User: A tyrosine on a strand marks this site on a LytTR family transcriptional regulator from Emticicia, possibly a single domain of it. The binder is a nanobody, and both chains are numbered sequentially.

Target: MMIQEPLLQLGWRTKIDPFTILFMRADSNYTEVHLNNGNMILSATSLGRLAKRLPSCQFIRPNRSVLVNLDFLTEYQRRDKSIKLNNNEVIQVSRRRTKQVTRSINTY

Starting binder: EVQLQASGGGLVQAGGSLRLSCAASRSDIIFFLSGWYRQAPGKQRELVASITIDGTTNYPDSVKGRFAISRDNAENTVYLQMNSLKPEDTAVYYCNTGITRRLQFWGQGTQVTVSS

A model of the two together, with the target as the first chain:
């Protein structure tokens, strides 16, 4: 049985399906929300606040600046502990977060 | 592209032993869960052993105590030691491994035949 996820509100009139999020990146006072179709939406809501609204079993925070959707992970690379996404984006996992990220990938 | 190479099957007399190997083509990728499955003619494929990257193993009662799974994380290779083999262990054995539980790869089968 599939459970429908609620829409994620990015601004006053902007809601998206969280399953379409490829990754999000903090950029100064804004969060870039990158979608799997290649589009990007800017949100005035901080990355940390957006992350709290998303299922933690599916979205992980490999470093302070990035949140990734595990549905689009294609590799977890041994040498640098980096995540590769289906668009070939490579995101470094910070040393502080390695244990939690490894566990999240392992259980996903 | 990840490819798995399974080997070590063959013909063995009941009571004998075999060791199966499953090597992944990519040693630079972390694989978290690996397993061996088997399928005999007319039967459903069943798990015979699993192992996580941290070494936790799981076995069904039908093989527990006789089969042992192990892994070499540096080479991304998984082994199945099969002891005290019985004719009912005759099957095609398949290995799999995964980056996540939802992103998994399968090897070609290797035939194990146990004669009475």
């Amino acid at each position: 049985m599939m459970i429908q996820e609620p829409l994620l509100q990015l601004g006053w009139r902007t809601k998206i399906d969280p399953f379409t999020i490829l990754f999000m990146r903090a950029d100064s006072n804004y969060t870039e929300v990158h979608l799997n179709n290649g589009n990007m939406i800017l949100s005035a809501t901080s990355l940390g606040r957006l992350a709290k609204r998303l299922p933690s079993c599916q979205f992980i925070r490999p470093n302070r600046s990035v949140l990734v959707n595990l549905d689009f992970l294609t590799e977890y690379q041994r040498r640098d502990k980096s995540i590769k996404l289906n668009n070939n984006e490579v995101i470094q996992v910070s040393r502080r977060r390695t244990k939690q990220v490894t566990r999240s990938i392992n259980t996903y | 592209e990840v490819q798995l190479q399974a080997s070590g099957g063959g013909l063995v007399q009941a009571g004998g032993s075999l060791r199966l190997s499953c090597a992944a083509s990519r040693s630079d990728i972390i694989f978290f869960l690996s397993g061996w499955y088997r399928q005999a003619p007319g039967k459903q494929r069943e798990l015979v052993a699993s192992i996580t990257i941290d070494g936790t193993t799981n076995y069904p009662d039908s093989v527990k105590g006789r089969f042992a799974i192990s892994r070499d994380n540096a080479e991304n290779t998984v082994y199945l030691q099969m002891n005290s083999l019985k004719p009912e262990d005759t099957a095609v054995y398949y290995c799999n491994t995964g980056i996540t539980r939802r992103l998994q790869f399968w090897g070609q089968g290797t035939q194990v035949t146990v004669s009475s």

How do they meet?

Expert: All structures and binding changes here are computed, and no measurement confirms them. The binder's CDR1 runs along the target's strand at Tyr76, reaching Arg78, while its Phe32 lies between Tyr76 and a target helix. CDR3 spans target Asp71, Thr74 and Tyr108. Each step mutates the template, the best binder so far.

User: What does p.Ile29Lys/p.Leu103Pro do?

Expert: It ranks far worse, with no reliable binding mode. Binder Ile29 rests against target Glu75, and Leu103 against Thr74. Lysine could pair with glutamate, but proline restricts the backbone, and the two effects cannot be separated.

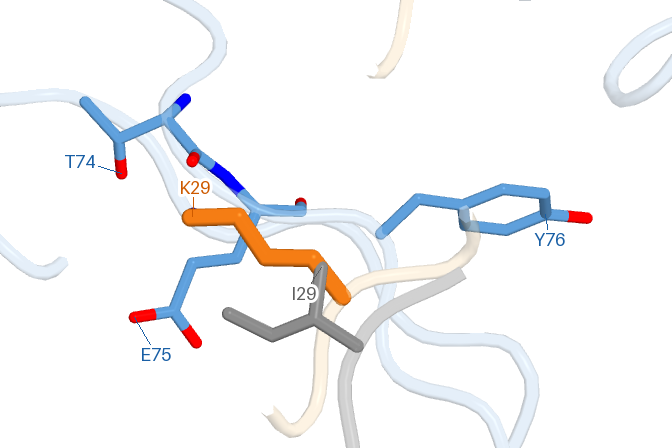
p.Ile29Lys overlaid on the template's pose near target Glu75, with the old side chain gray, the new one orange and target residues blue. Each close-up shows one of several predicted models, with close polar atoms joined by dashes; the description keeps to bonds found in a majority of the models.

User: And p.Ile30Leu/p.Thr100Ala?

Expert: The modelled interaction gets much weaker, and the placement uncertain. Binder Ile30 touches target Tyr76, Arg78 and Lys81, and Thr100 meets Tyr108. Alanine offers less surface, though either mutation could be responsible.

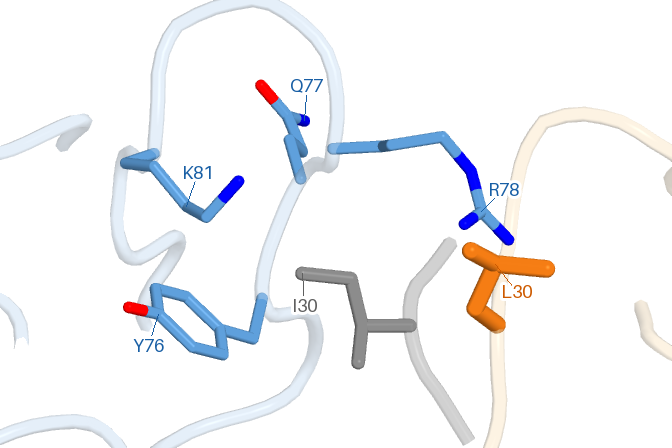
p.Ile30Leu overlaid on the template's pose, beside target Tyr76, Arg78 and Lys81.

User: How about p.Ile29Glu/p.Phe32Leu?

Expert: This ranks far worse and has no dependable pose. Glutamate may repel target Glu75, while leucine may underfill the space binder Phe32 occupies among target Tyr76, Thr102, Ile105 and Asn106.

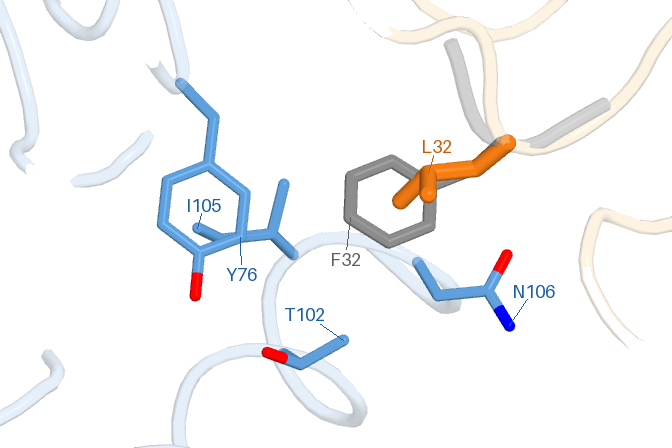
p.Phe32Leu overlaid on the template's pose, among target Tyr76, Thr102, Ile105 and Asn106.

User: What about p.Ile29Leu/p.Ile53Arg?

Expert: The ranking falls sharply, and no clear complex emerges. Leucine keeps the greasy character beside target Glu75. Binder Ile53, in CDR2, has no consistent contact to lose, so contacts leave the drop unexplained.

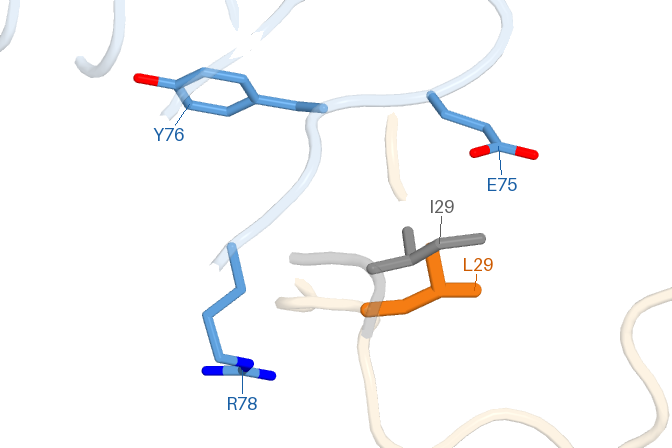
p.Ile29Leu overlaid on the template's pose, near target Glu75, Tyr76 and Arg78.

User: And p.Ile99Pro alone?

Expert: It ranks far worse, without a trustworthy pose. Binder Ile99, in CDR3, covers target Thr74 and Glu75. Proline probably shortens that reach and distorts the loop.

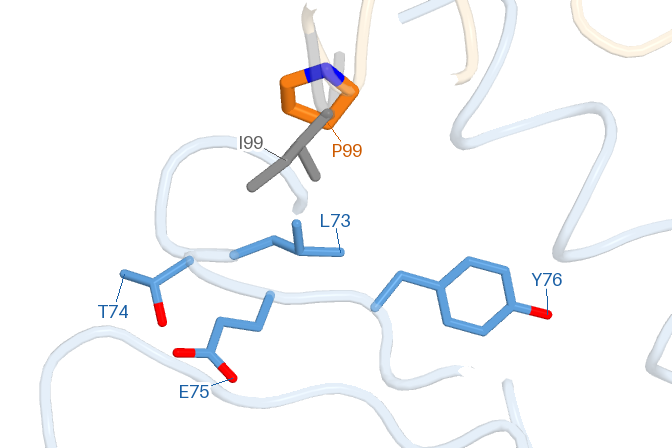
p.Ile99Pro overlaid on the template's pose, by target Leu73 to Tyr76.

User: What comes of p.Ile29Leu/p.Leu103Asn?

Expert: The modelled interaction gets stronger, and this becomes the template. Binder Leu29 retains the contacts with target Glu75 and Arg78 and adds Gln77. Binder Asn103 trades packing on target Thr74 for a hydrogen bond to the Leu73 backbone, and binder Ile99 now reaches Leu73 too. Credit cannot be divided, but Leu29 is tolerated here, casting suspicion on the earlier Arg53.

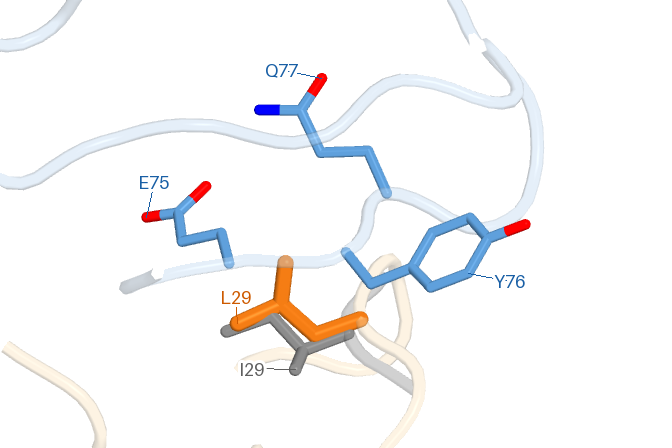
p.Ile29Leu beside target Glu75, Tyr76 and Gln77.

User: Next, p.Ile30Leu/p.Ile53Tyr?

Expert: This ranks better, and both mutations carry forward. Binder Leu30 preserves the backbone pairing with target Tyr76 and the packing on Tyr76 and Arg78. Binder Ile53 has come to touch target Asn106; Tyr53 instead makes a backbone hydrogen bond to it, as does neighbouring Asp54. Binder Asp28 gains a bond to target Gln77, while binder Arg102 leaves Tyr108. The added polar contacts may explain the gain.

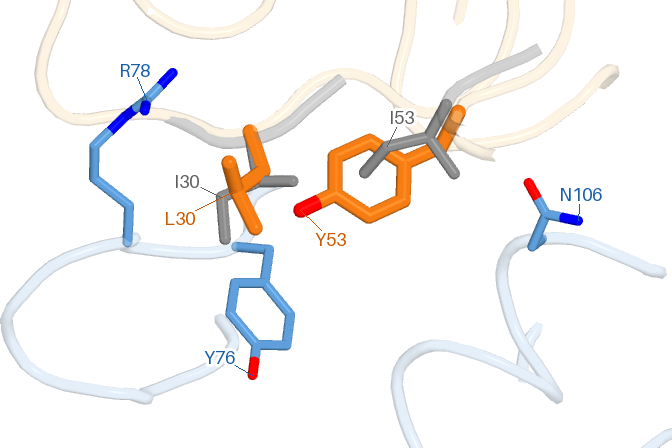
p.Ile30Leu/p.Ile53Tyr with target Tyr76, Arg78 and Asn106.

User: What does p.Arg101Phe do?

Expert: It strengthens the modelled interaction and joins the template. Binder Arg101 hydrogen-bonds to the backbone of target Tyr108, whereas phenylalanine packs against that residue. A ring seems to suit the tyrosine, enough to outweigh binder Asn103 losing its bonds to the target's Leu73 and Thr74 backbone.

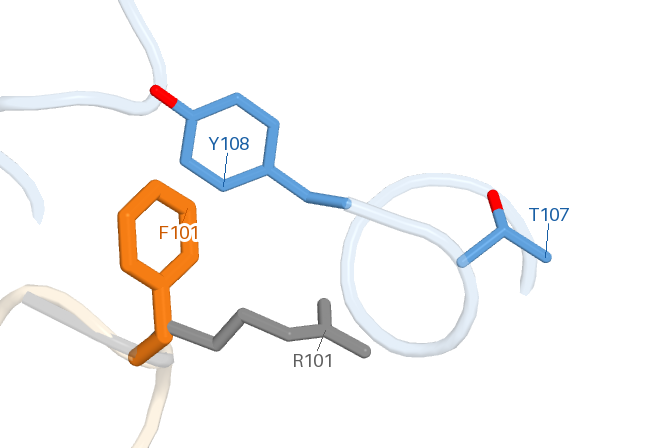
p.Arg101Phe next to target Thr107 and Tyr108.

User: And p.Leu30Ile/p.Ile99Pro?

Expert: The pair ranks far worse, with no credible pose. Binder Ile99 now contacts target Leu73 through Tyr76, plus Ile105. Losing it likely matters more than restoring binder Ile30 beside target Tyr76.

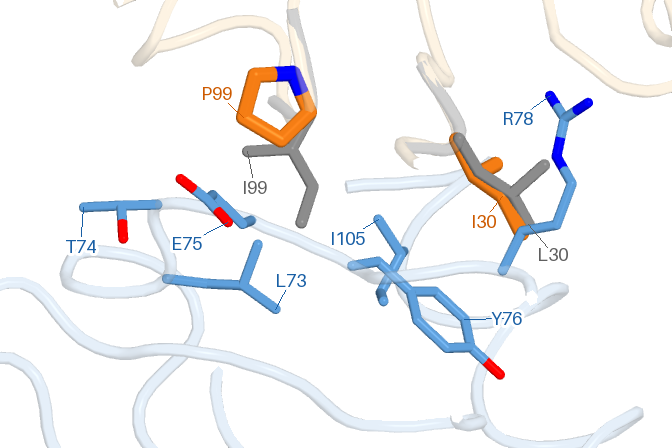
p.Leu30Ile/p.Ile99Pro with target Leu73 to Tyr76, Arg78 and Ile105.

User: What of p.Leu33Phe/p.Ile99Pro?

Expert: Predicted binding is much weaker, and the pose unresolved. Binder Leu33 has no lasting target contact, so the proline is again the likelier cause.

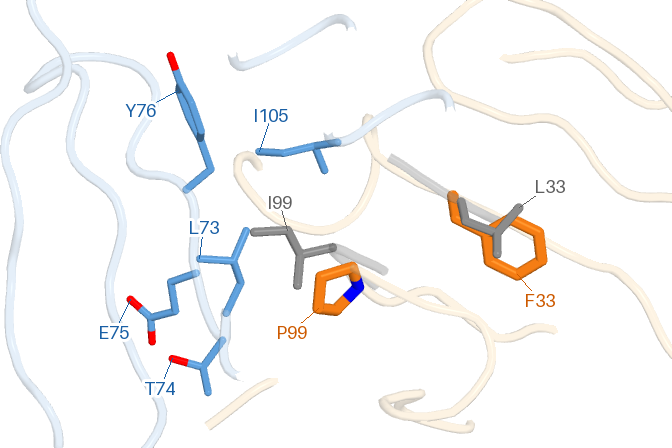
p.Ile99Pro overlaid on the template's pose, near target Leu73 to Tyr76 and Ile105.

User: How does p.Asp28Ile fare?

Expert: It ranks far worse and finds no reliable placement. Binder Asp28 hydrogen-bonds to target Gln77 and pairs backbones with Arg78. Isoleucine's side chain cannot hydrogen-bond, and its branching may disturb that pairing.

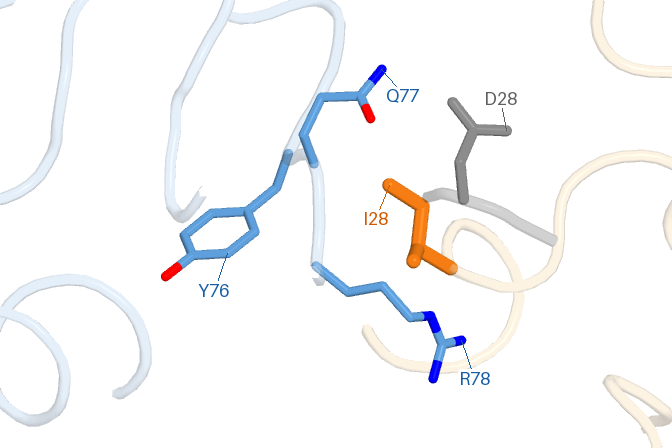
p.Asp28Ile overlaid on the template's pose, by target Tyr76, Gln77 and Arg78.

User: And p.Tyr53Leu/p.Thr100Val?

Expert: The modelled interaction gets much weaker. Binder Leu53 keeps the backbone bond to target Asn106, and Val100 still meets Tyr108. However, binder Thr52 loses its bond to Asn106 and Phe101 comes off Tyr108. These indirect losses apparently outweigh new bonds from binder Asn103 to the target's Asp71 and Leu73 backbone.

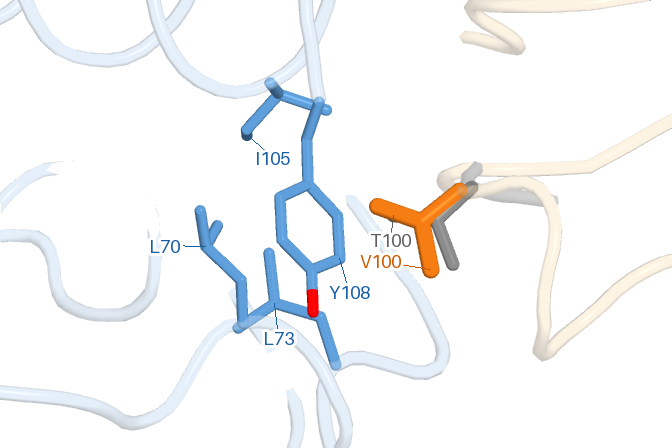
p.Thr100Val among target Leu70, Leu73, Ile105 and Tyr108.

User: What about p.Leu30Ile/p.Leu33Phe?

Expert: That ranks worse. Binder Ile30 keeps leucine's contacts, and Phe33 makes no stable ones. Yet two hydrogen bonds disappear, from binder Asp28 to target Gln77 and from binder Thr52 to target Asn106, suggesting a subtle shift of the loops.

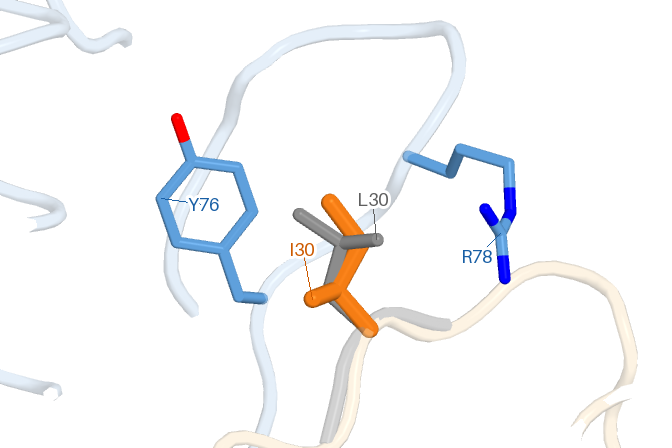
p.Leu30Ile beside target Tyr76 and Arg78.

User: And p.Ile99Pro by itself on this template?

Expert: It ranks far worse, with no convincing pose. Removing isoleucine from between the target's strand and Ile105 in favor of proline is thus enough to account for both paired results containing it.

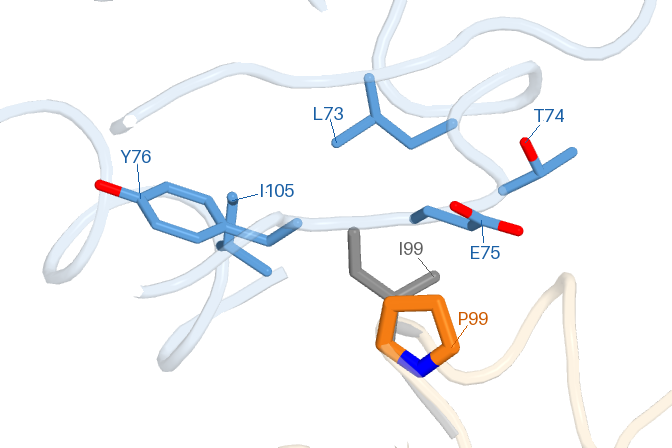
p.Ile99Pro overlaid on the template's pose, facing target Leu73 to Tyr76 and Ile105.

User: What does p.Asp54Asn/p.Phe101Asn give?

Expert: A much weaker modelled interaction and an uncertain pose. Binder Asp54 hydrogen-bonds to target Asn106, and asparagine removes its charge. Asn101 gives up the ring against target Tyr108. Either could matter.

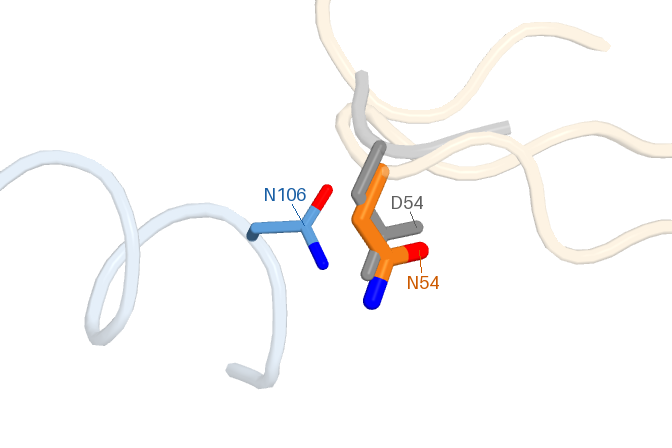
p.Asp54Asn overlaid on the template's pose, near target Asn106.

User: And p.Ile99Phe/p.Arg102Gly?

Expert: This ranks far worse, lacking a well-defined complex. Phenylalanine may crowd the space binder Ile99 fills, while glycine removes the salt bridge to target Asp71 and may loosen CDR3.

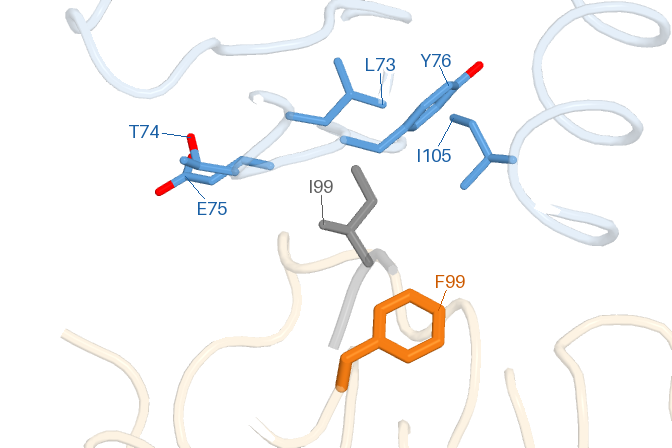
p.Ile99Phe overlaid on the template's pose, by target Leu73 to Tyr76 and Ile105.

User: Which design is best overall?

Expert: The one carrying p.Ile29Leu/p.Ile30Leu/p.Ile53Tyr/p.Arg101Phe/p.Leu103Asn. It ranks far better than the start, with a confidently predicted interface.

Final binder: EVQLQASGGGLVQAGGSLRLSCAASRSDLLFFLSGWYRQAPGKQRELVASITYDGTTNYPDSVKGRFAISRDNAENTVYLQMNSLKPEDTAVYYCNTGITFRNQFWGQGTQVTVSS

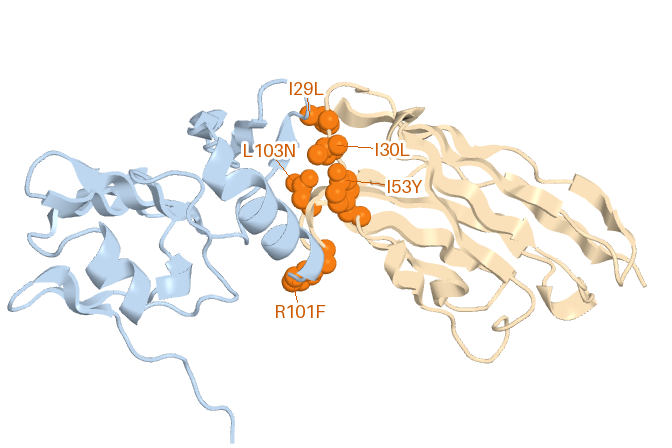
The final complex, with the target pale blue, the binder pale orange and side chains that differ from the start as orange spheres.

User: So what does this target want?

Expert: The predictions favor a CDR1 that pairs backbones with target Tyr76 and Arg78, with a polar Asp28 for target Gln77. The binder's best arrangement has leucines at 29 and 30, Phe32 against the target helix, and Thr52, Tyr53 and Asp54 bonding to target Asn106. In CDR3, they favor aliphatic Ile99 on the strand and aromatic Phe101, beside Thr100, on target Tyr108. Binder Arg26 and Arg102 supply salt bridges to target Glu75 and Asp71.

The clearest things to avoid are proline at binder position 99 and isoleucine at 28. Charge at 29 or 53, and replacing Phe32, Asp54, Thr100 or Arg102, also look unfavorable, but that evidence comes only from paired mutations.